Mutating a helical minibinder against an anti-sigma factor antagonist

The target is an anti-sigma factor antagonist from an Oscillospiraceae bacterium, or possibly one domain of it: MNSDSSVEIVTQGKTVTAYLKGEIDHHNAGALRQRIDEAVTHRQPEILSLDFAGVSFMDSSGIGLVMGRYRLIENTGCQFYITNLSPHAYKVMQLAGLEKIAMLKKRKDERK

The starting binder is an 83-residue miniprotein: SLSPEEKREIRRMVLQALLDYLEIIKSVGPEKREFLIGIMHEVAEGLLKTAPPEEVRFFRDLIRAFEERDMERAQRLIENFLA

Computed backbone of the complex, before any changes:
Amino acid sequence: MNSDSSVEIVTQGKTVTAYLKGEIDHHNAGALRQRIDEAVTHRQPEILSLDFAGVSFMDSSGIGLVMGRYRLIENTGCQFYITNLSPHAYKVMQLAGLEKIAMLKKRKDERK
Amino acid sequence: SLSPEEKREIRRMVLQALLDYLEIIKSVGPEKREFLIGIMHEVAEGLLKTAPPEEVRFFRDLIRAFEERDMERAQRLIENFLA
Repeated sequence: MNSDSSVEIVTQGKTVTAYLKGEIDHHNAGALRQRIDEAVTHRQPEILSLDFAGVSFMDSSGIGLVMGRYRLIENTGCQFYITNLSPHAYKVMQLAGLEKIAMLKKRKDERK
Repeated sequence: SLSPEEKREIRRMVLQALLDYLEIIKSVGPEKREFLIGIMHEVAEGLLKTAPPEEVRFFRDLIRAFEERDMERAQRLIENFLA
């Protein structure tokens, strides 16, 4: 496998959540997207969430991962969330206009 | 604060995202196409605001291509810039 990348797929009801971990780059993005796409195709969820809490680094492949999932689900009515983004990743995705195609959520420091 | 090189890398990442949008618009209907062009236009204007002087002409040409709905020119401009 690549040195520091993985994804854990969790399904709950009609929600598929992909927990991304490690570094996301063009070397490992293909395997990550394949795992997510298999889950989406199999479960046909009403909500797809990509969770970035475990992501330590991303290059343009991280944006491509989001865009490819949008392309996959945009005609299906599936809601699309990108969660637990670091302040830096959130800003980059905002600059790329991704808040217009998905619900972007920053990591929260406090609950309630 | 970000170094000039870090800012340049972010601009290049975002320009790659514009190429992704340009690919998507080839397969969507006219309403979705206009929605996505609007996003690309807004993104390019945002990048222009912080662009270094030597890149200003590129971003202005890119914005004009979006305004004119000349997506082939927009794609060529971005590809040449990133090459």

The site is largely helical, with a hydrophobic patch formed by target residues I63, M67, V92, L95 and A96, and charges supplied by R71, E74 and K100. The binder meets it with its first two helices. All structures and outcomes here come from prediction, and none has been measured. Each step mutates the incumbent, meaning the best design so far, and is judged against it.

1. V14W, in binder helix 1, is far inferior by the score. The valine rests against target L95 and A96, and with tryptophan there is no reliable model of the complex. The likely reason is that the bulky indole cannot fit where the valine sits. The starting design remains the incumbent.

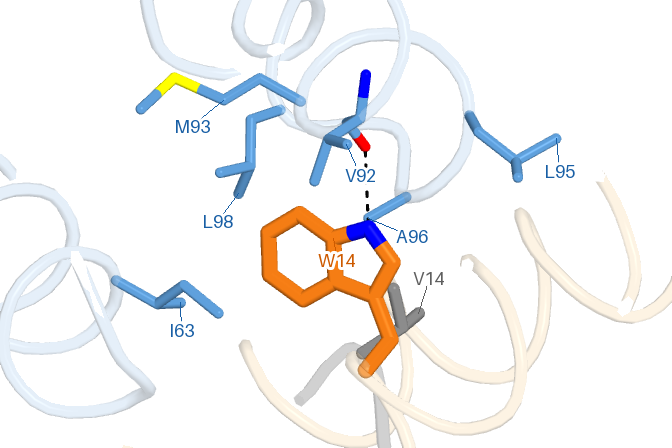
V14W, with the old side chain in gray, the new one in orange, and target residues I63, V92, M93, L95, A96 and L98 in blue. In every panel, a dashed line is a polar contact in that particular model; the description keeps to bonds found in a majority of the models.

2. L36M, in helix 2, also scores as far inferior. The leucine only grazes target Y70, and the methionine keeps no lasting contact. Elsewhere, binder Y21 loses its hydrogen bond to the target's A96 backbone, while binder F35 and I39 come away from target K100 and G97, respectively. The leucine may help to position its neighbors.

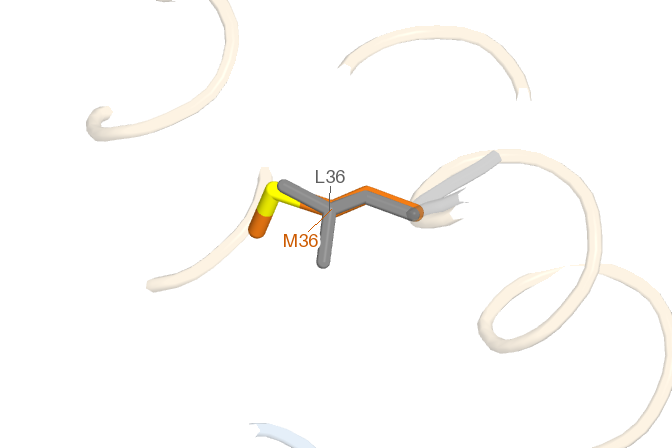
L36M, with the old binder laid onto the new pose and no target residue near enough to draw.

3. I24D and L36Y together give a far inferior score. Binder I24, on helix 1, lies against target R71, and L36 is at the fringe of the interface. The variant cannot be placed on the target with confidence. An aspartate might pair with arginine, but it sacrifices nonpolar surface, and the tyrosine adds bulk. Either mutation could be responsible.

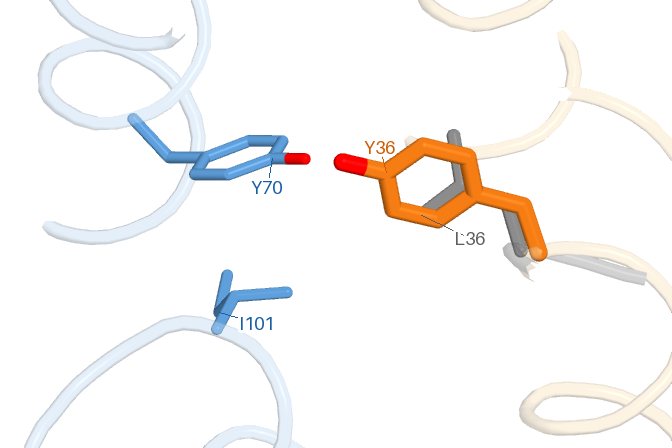
L36Y near target Y70 and I101, with the variant laid onto the earlier design's pose.

4. With Y21D, in helix 1, the design is far inferior by the score. The tyrosine does two jobs, packing against target M67 and hydrogen bonding to the backbone of target A96 and G97. The aspartate variant has no trustworthy pose. Its side chain is probably too short to reach that backbone, and it brings a charge into hydrophobic surroundings.

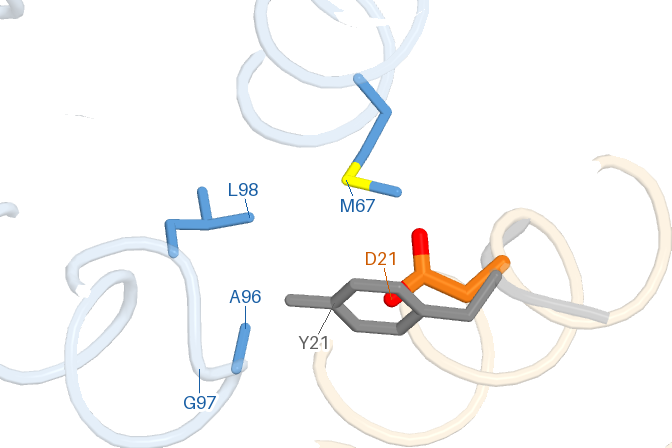
Y21D overlaid on the earlier design's pose, with target M67, A96, G97 and L98.

5. Pairing Y21L with F35Y proves far inferior to the incumbent. In the starting design, binder F35 on helix 2 leans on target K100, but the variant yields no dependable complex to compare. Leucine keeps position 21 hydrophobic yet cannot hydrogen bond through its side chain. That is a plausible cause, though the hydroxyl added at position 35 cannot be ruled out.

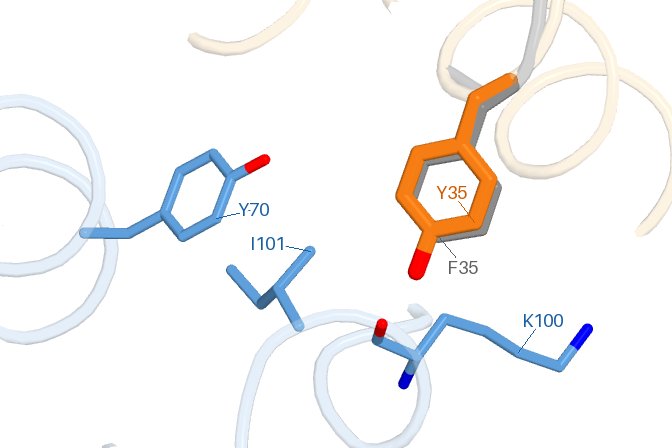
F35Y beside target Y70, K100 and I101, with the variant superposed on the earlier design's pose.

6. F35R, on its own, is inferior by a wide margin. The phenylalanine's contact with target K100 disappears, and the arginine finds no steady partner on the target. An aromatic ring can lie along the hydrocarbon stem of a lysine, whereas a second positive charge is presumably unwelcome there.

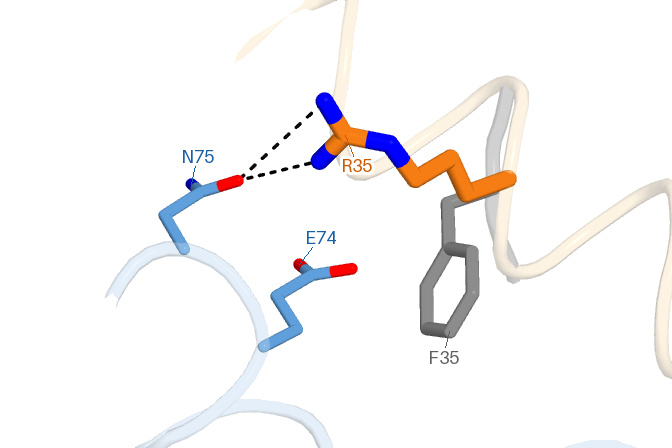
F35R with target E74 and N75, the old binder laid onto the new pose.

7. L15A with K32G comes out about level by the score, so the incumbent stays. Position 15, on helix 1, has no stable target contact with either side chain. On helix 2, glycine removes the salt bridge from binder K32 to target E74, leaving only a faint touch, and binder I24 loses its contact with target R71. The salt bridge seems dispensable here, unless L15A offsets its loss.

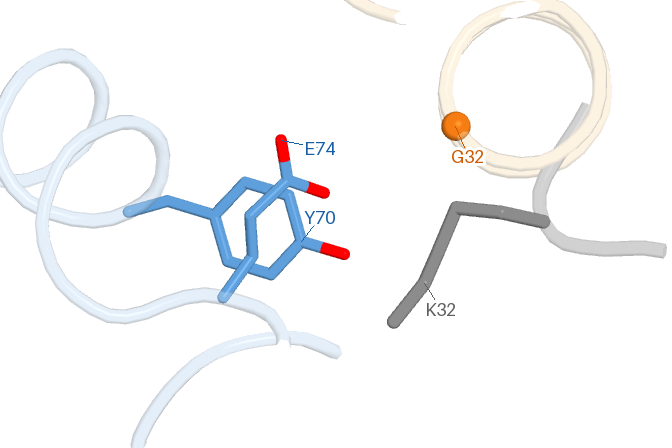
K32G next to target Y70 and E74.

8. The score rates the combination of V14L and E42R as inferior. Leucine at binder position 14 preserves the contacts with target L95 and A96. On helix 2, the salt bridge from E42 to target K100 gives way to two positive charges close together. Repulsion is the more obvious explanation, although the larger leucine could also carry a cost.

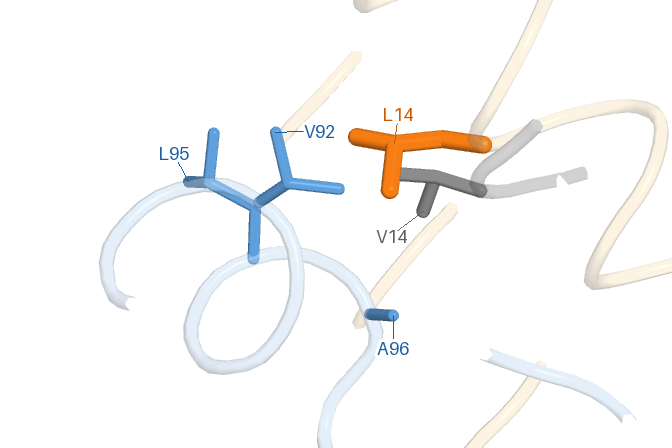
V14L among target V92, L95 and A96.

9. E55N and D61S, both in helix 3, make a design that is superior by the score and becomes the incumbent. Neither position is in steady contact with the target, before or after. Two negative charges are replaced by neutral polar groups, but the contacts do not explain the gain.

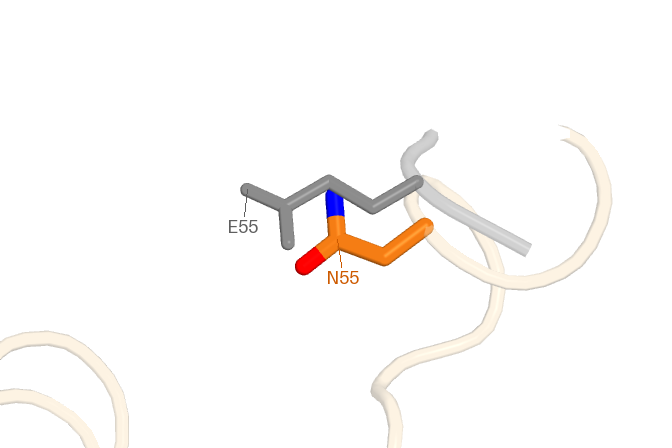
E55N, with no target residue close enough to show.

10. Adding S27K and V43E leaves the design far inferior to the new incumbent. Binder S27, on helix 1, hydrogen bonds to target R71, and V43, on helix 2, sits against target A96. After the mutations, the binder's placement is uncertain. Both look unfavorable, since one would put a lysine beside an arginine and the other a carboxylate against the hydrophobic patch.

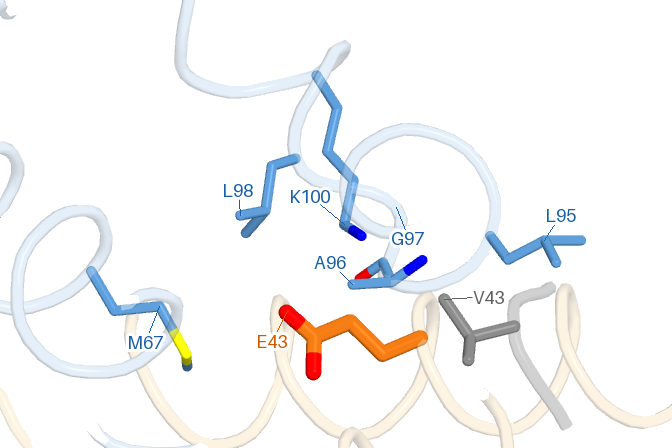
V43E with target M67, L95, A96, G97, L98 and K100.

11. I24L plus L77M is superior by the score, and both mutations are carried forward. In the outgoing incumbent, I24 touches target M67 and R71, whereas the leucine touches Y70 and R71. Binder V14 loses its contact with target A96, and position 77, in helix 4, stays out of the interface. Leucine's different branching may suit this spot, but its effect cannot be separated from that of L77M.

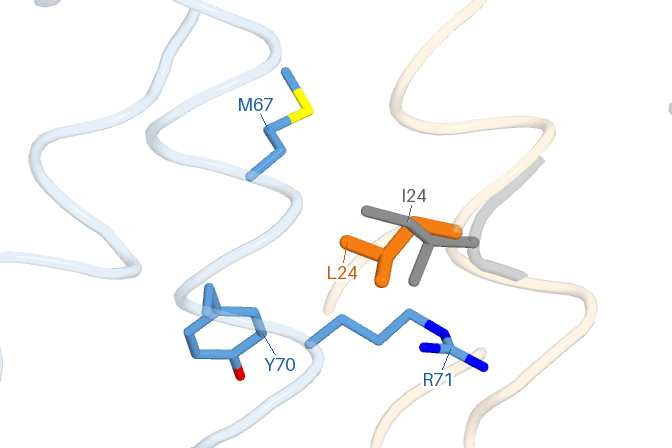
I24L alongside target M67, Y70 and R71.

12. For Y21N with V43A, the score is far inferior, and no convincing pose emerges. In the incumbent, both binder residues meet target A96, the tyrosine through a backbone hydrogen bond and the valine through packing. Shortening both probably leaves this region underfilled. Asparagine can form hydrogen bonds, but it lacks the tyrosine's reach and ring.

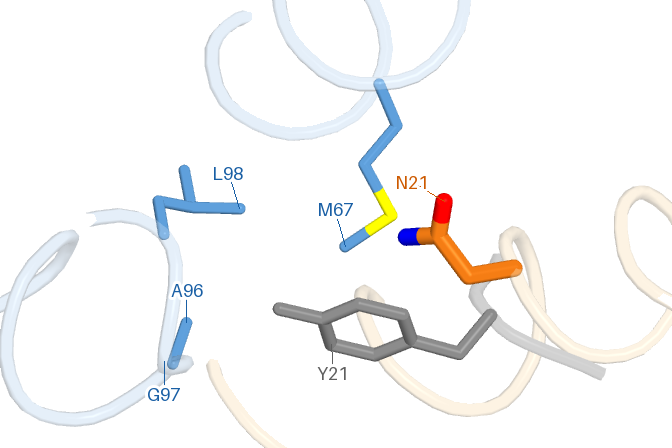
Y21N placed on the earlier design's pose, near target M67, A96, G97 and L98.

13. Q16R and K32E are jointly far inferior by the score. Binder position 16, on helix 1, touches target S60 with either side chain. Glutamate at 32 retains a hydrogen bond to target Y70 and packs against Y70 and E74, but the salt bridge with E74 becomes a close approach of negative charges. Binder L24 also loses contact with target Y70. Read beside step 7, this suggests that reversing the charge costs more than removing it, though Q16R may contribute.

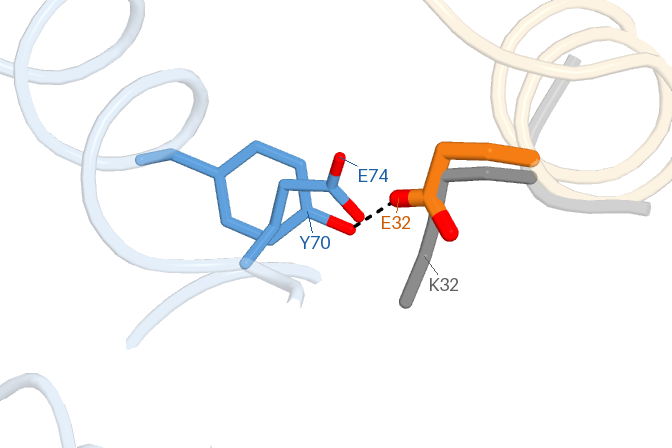
K32E with target Y70 and E74.

14. The single mutation Y21Q scores as far inferior. Glutamine still touches target M67, but the hydrogen bonds to the backbone of A96 and G97 vanish and the binder shifts. Binder I10 picks up target L95, and binder M13 picks up target S60 and I63. Meanwhile, binder V14, D20 and L24 lose target L95, M67 and Y70, respectively. As with the other replacements here, the inference is that tyrosine's rigid ring and distant hydroxyl hold the binder in register.

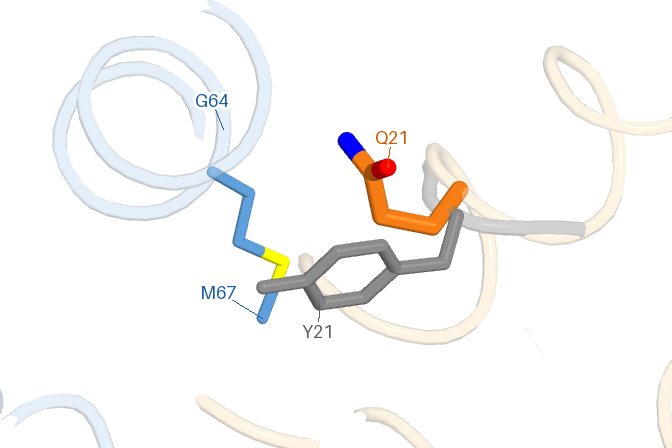
Y21Q near target G64 and M67, with the old binder laid onto the new pose.

15. D20F, in helix 1, is superior by the score and takes over as the incumbent. The aspartate touches only target M67, while the phenylalanine spreads across S60, I63, G64 and M67. Glycine has no side chain, so target G64 likely leaves a shallow hollow that a flat ring can cover. Removing a charge from beside the methionine may help as well.

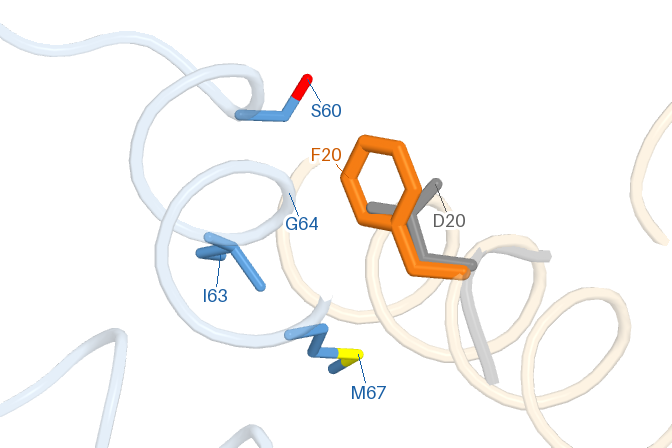
D20F against target S60, I63, G64 and M67.

16. Q16L combined with S27P is inferior by the score and is not kept. Leucine maintains the contact with target S60. Proline gives up the serine's hydrogen bond and packing with target R71, and it may distort helix 1 because it lacks a backbone NH. That makes S27P the likelier cause, though neither mutation is tested alone.

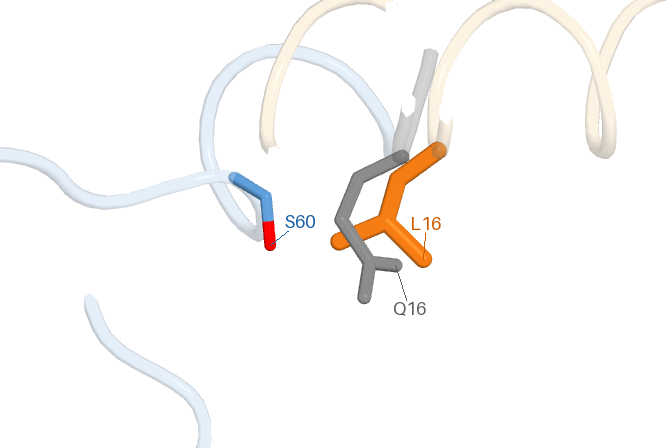
Q16L beside target S60.

The best design is the one from step 15, carrying D20F, I24L, E55N, D61S and L77M. It is far superior to the start by the score, and its interface is predicted with confidence.

Its sequence is: SLSPEEKREIRRMVLQALLFYLELIKSVGPEKREFLIGIMHEVAEGLLKTAPPENVRFFRSLIRAFEERDMERAQRMIENFLA

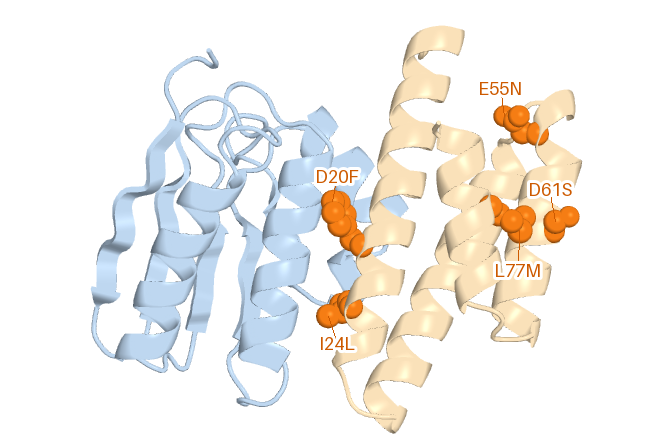
The whole final complex, with the target in pale blue, the binder in pale orange, and side chains that differ from the start as orange spheres.

For this target, the predictions favor a binder whose first helix covers the hydrophobic patch with two neighboring aromatics. Phenylalanine at 20 lies over the target helix from S60 to M67. Tyrosine at 21 touches target M67 and hydrogen bonds to the backbone of A96 and G97, and every variant lacking it is far inferior. Around this pair, binder I10, M13, V14, A17 and L24 supply nonpolar packing, joined by F35, I39 and V43 from helix 2. Binder L36 is best retained despite its slight contact.

At the rim, the predictions favor complementary polar groups: binder S27 for target R71, binder K32 for target Y70 and E74, and binder E42 for target K100. They disfavor tryptophan at binder position 14 and arginine at 35. On the less certain evidence of paired mutations, they also argue against acids at 24 or 43, lysine or proline at 27, and like charges facing target E74 or K100.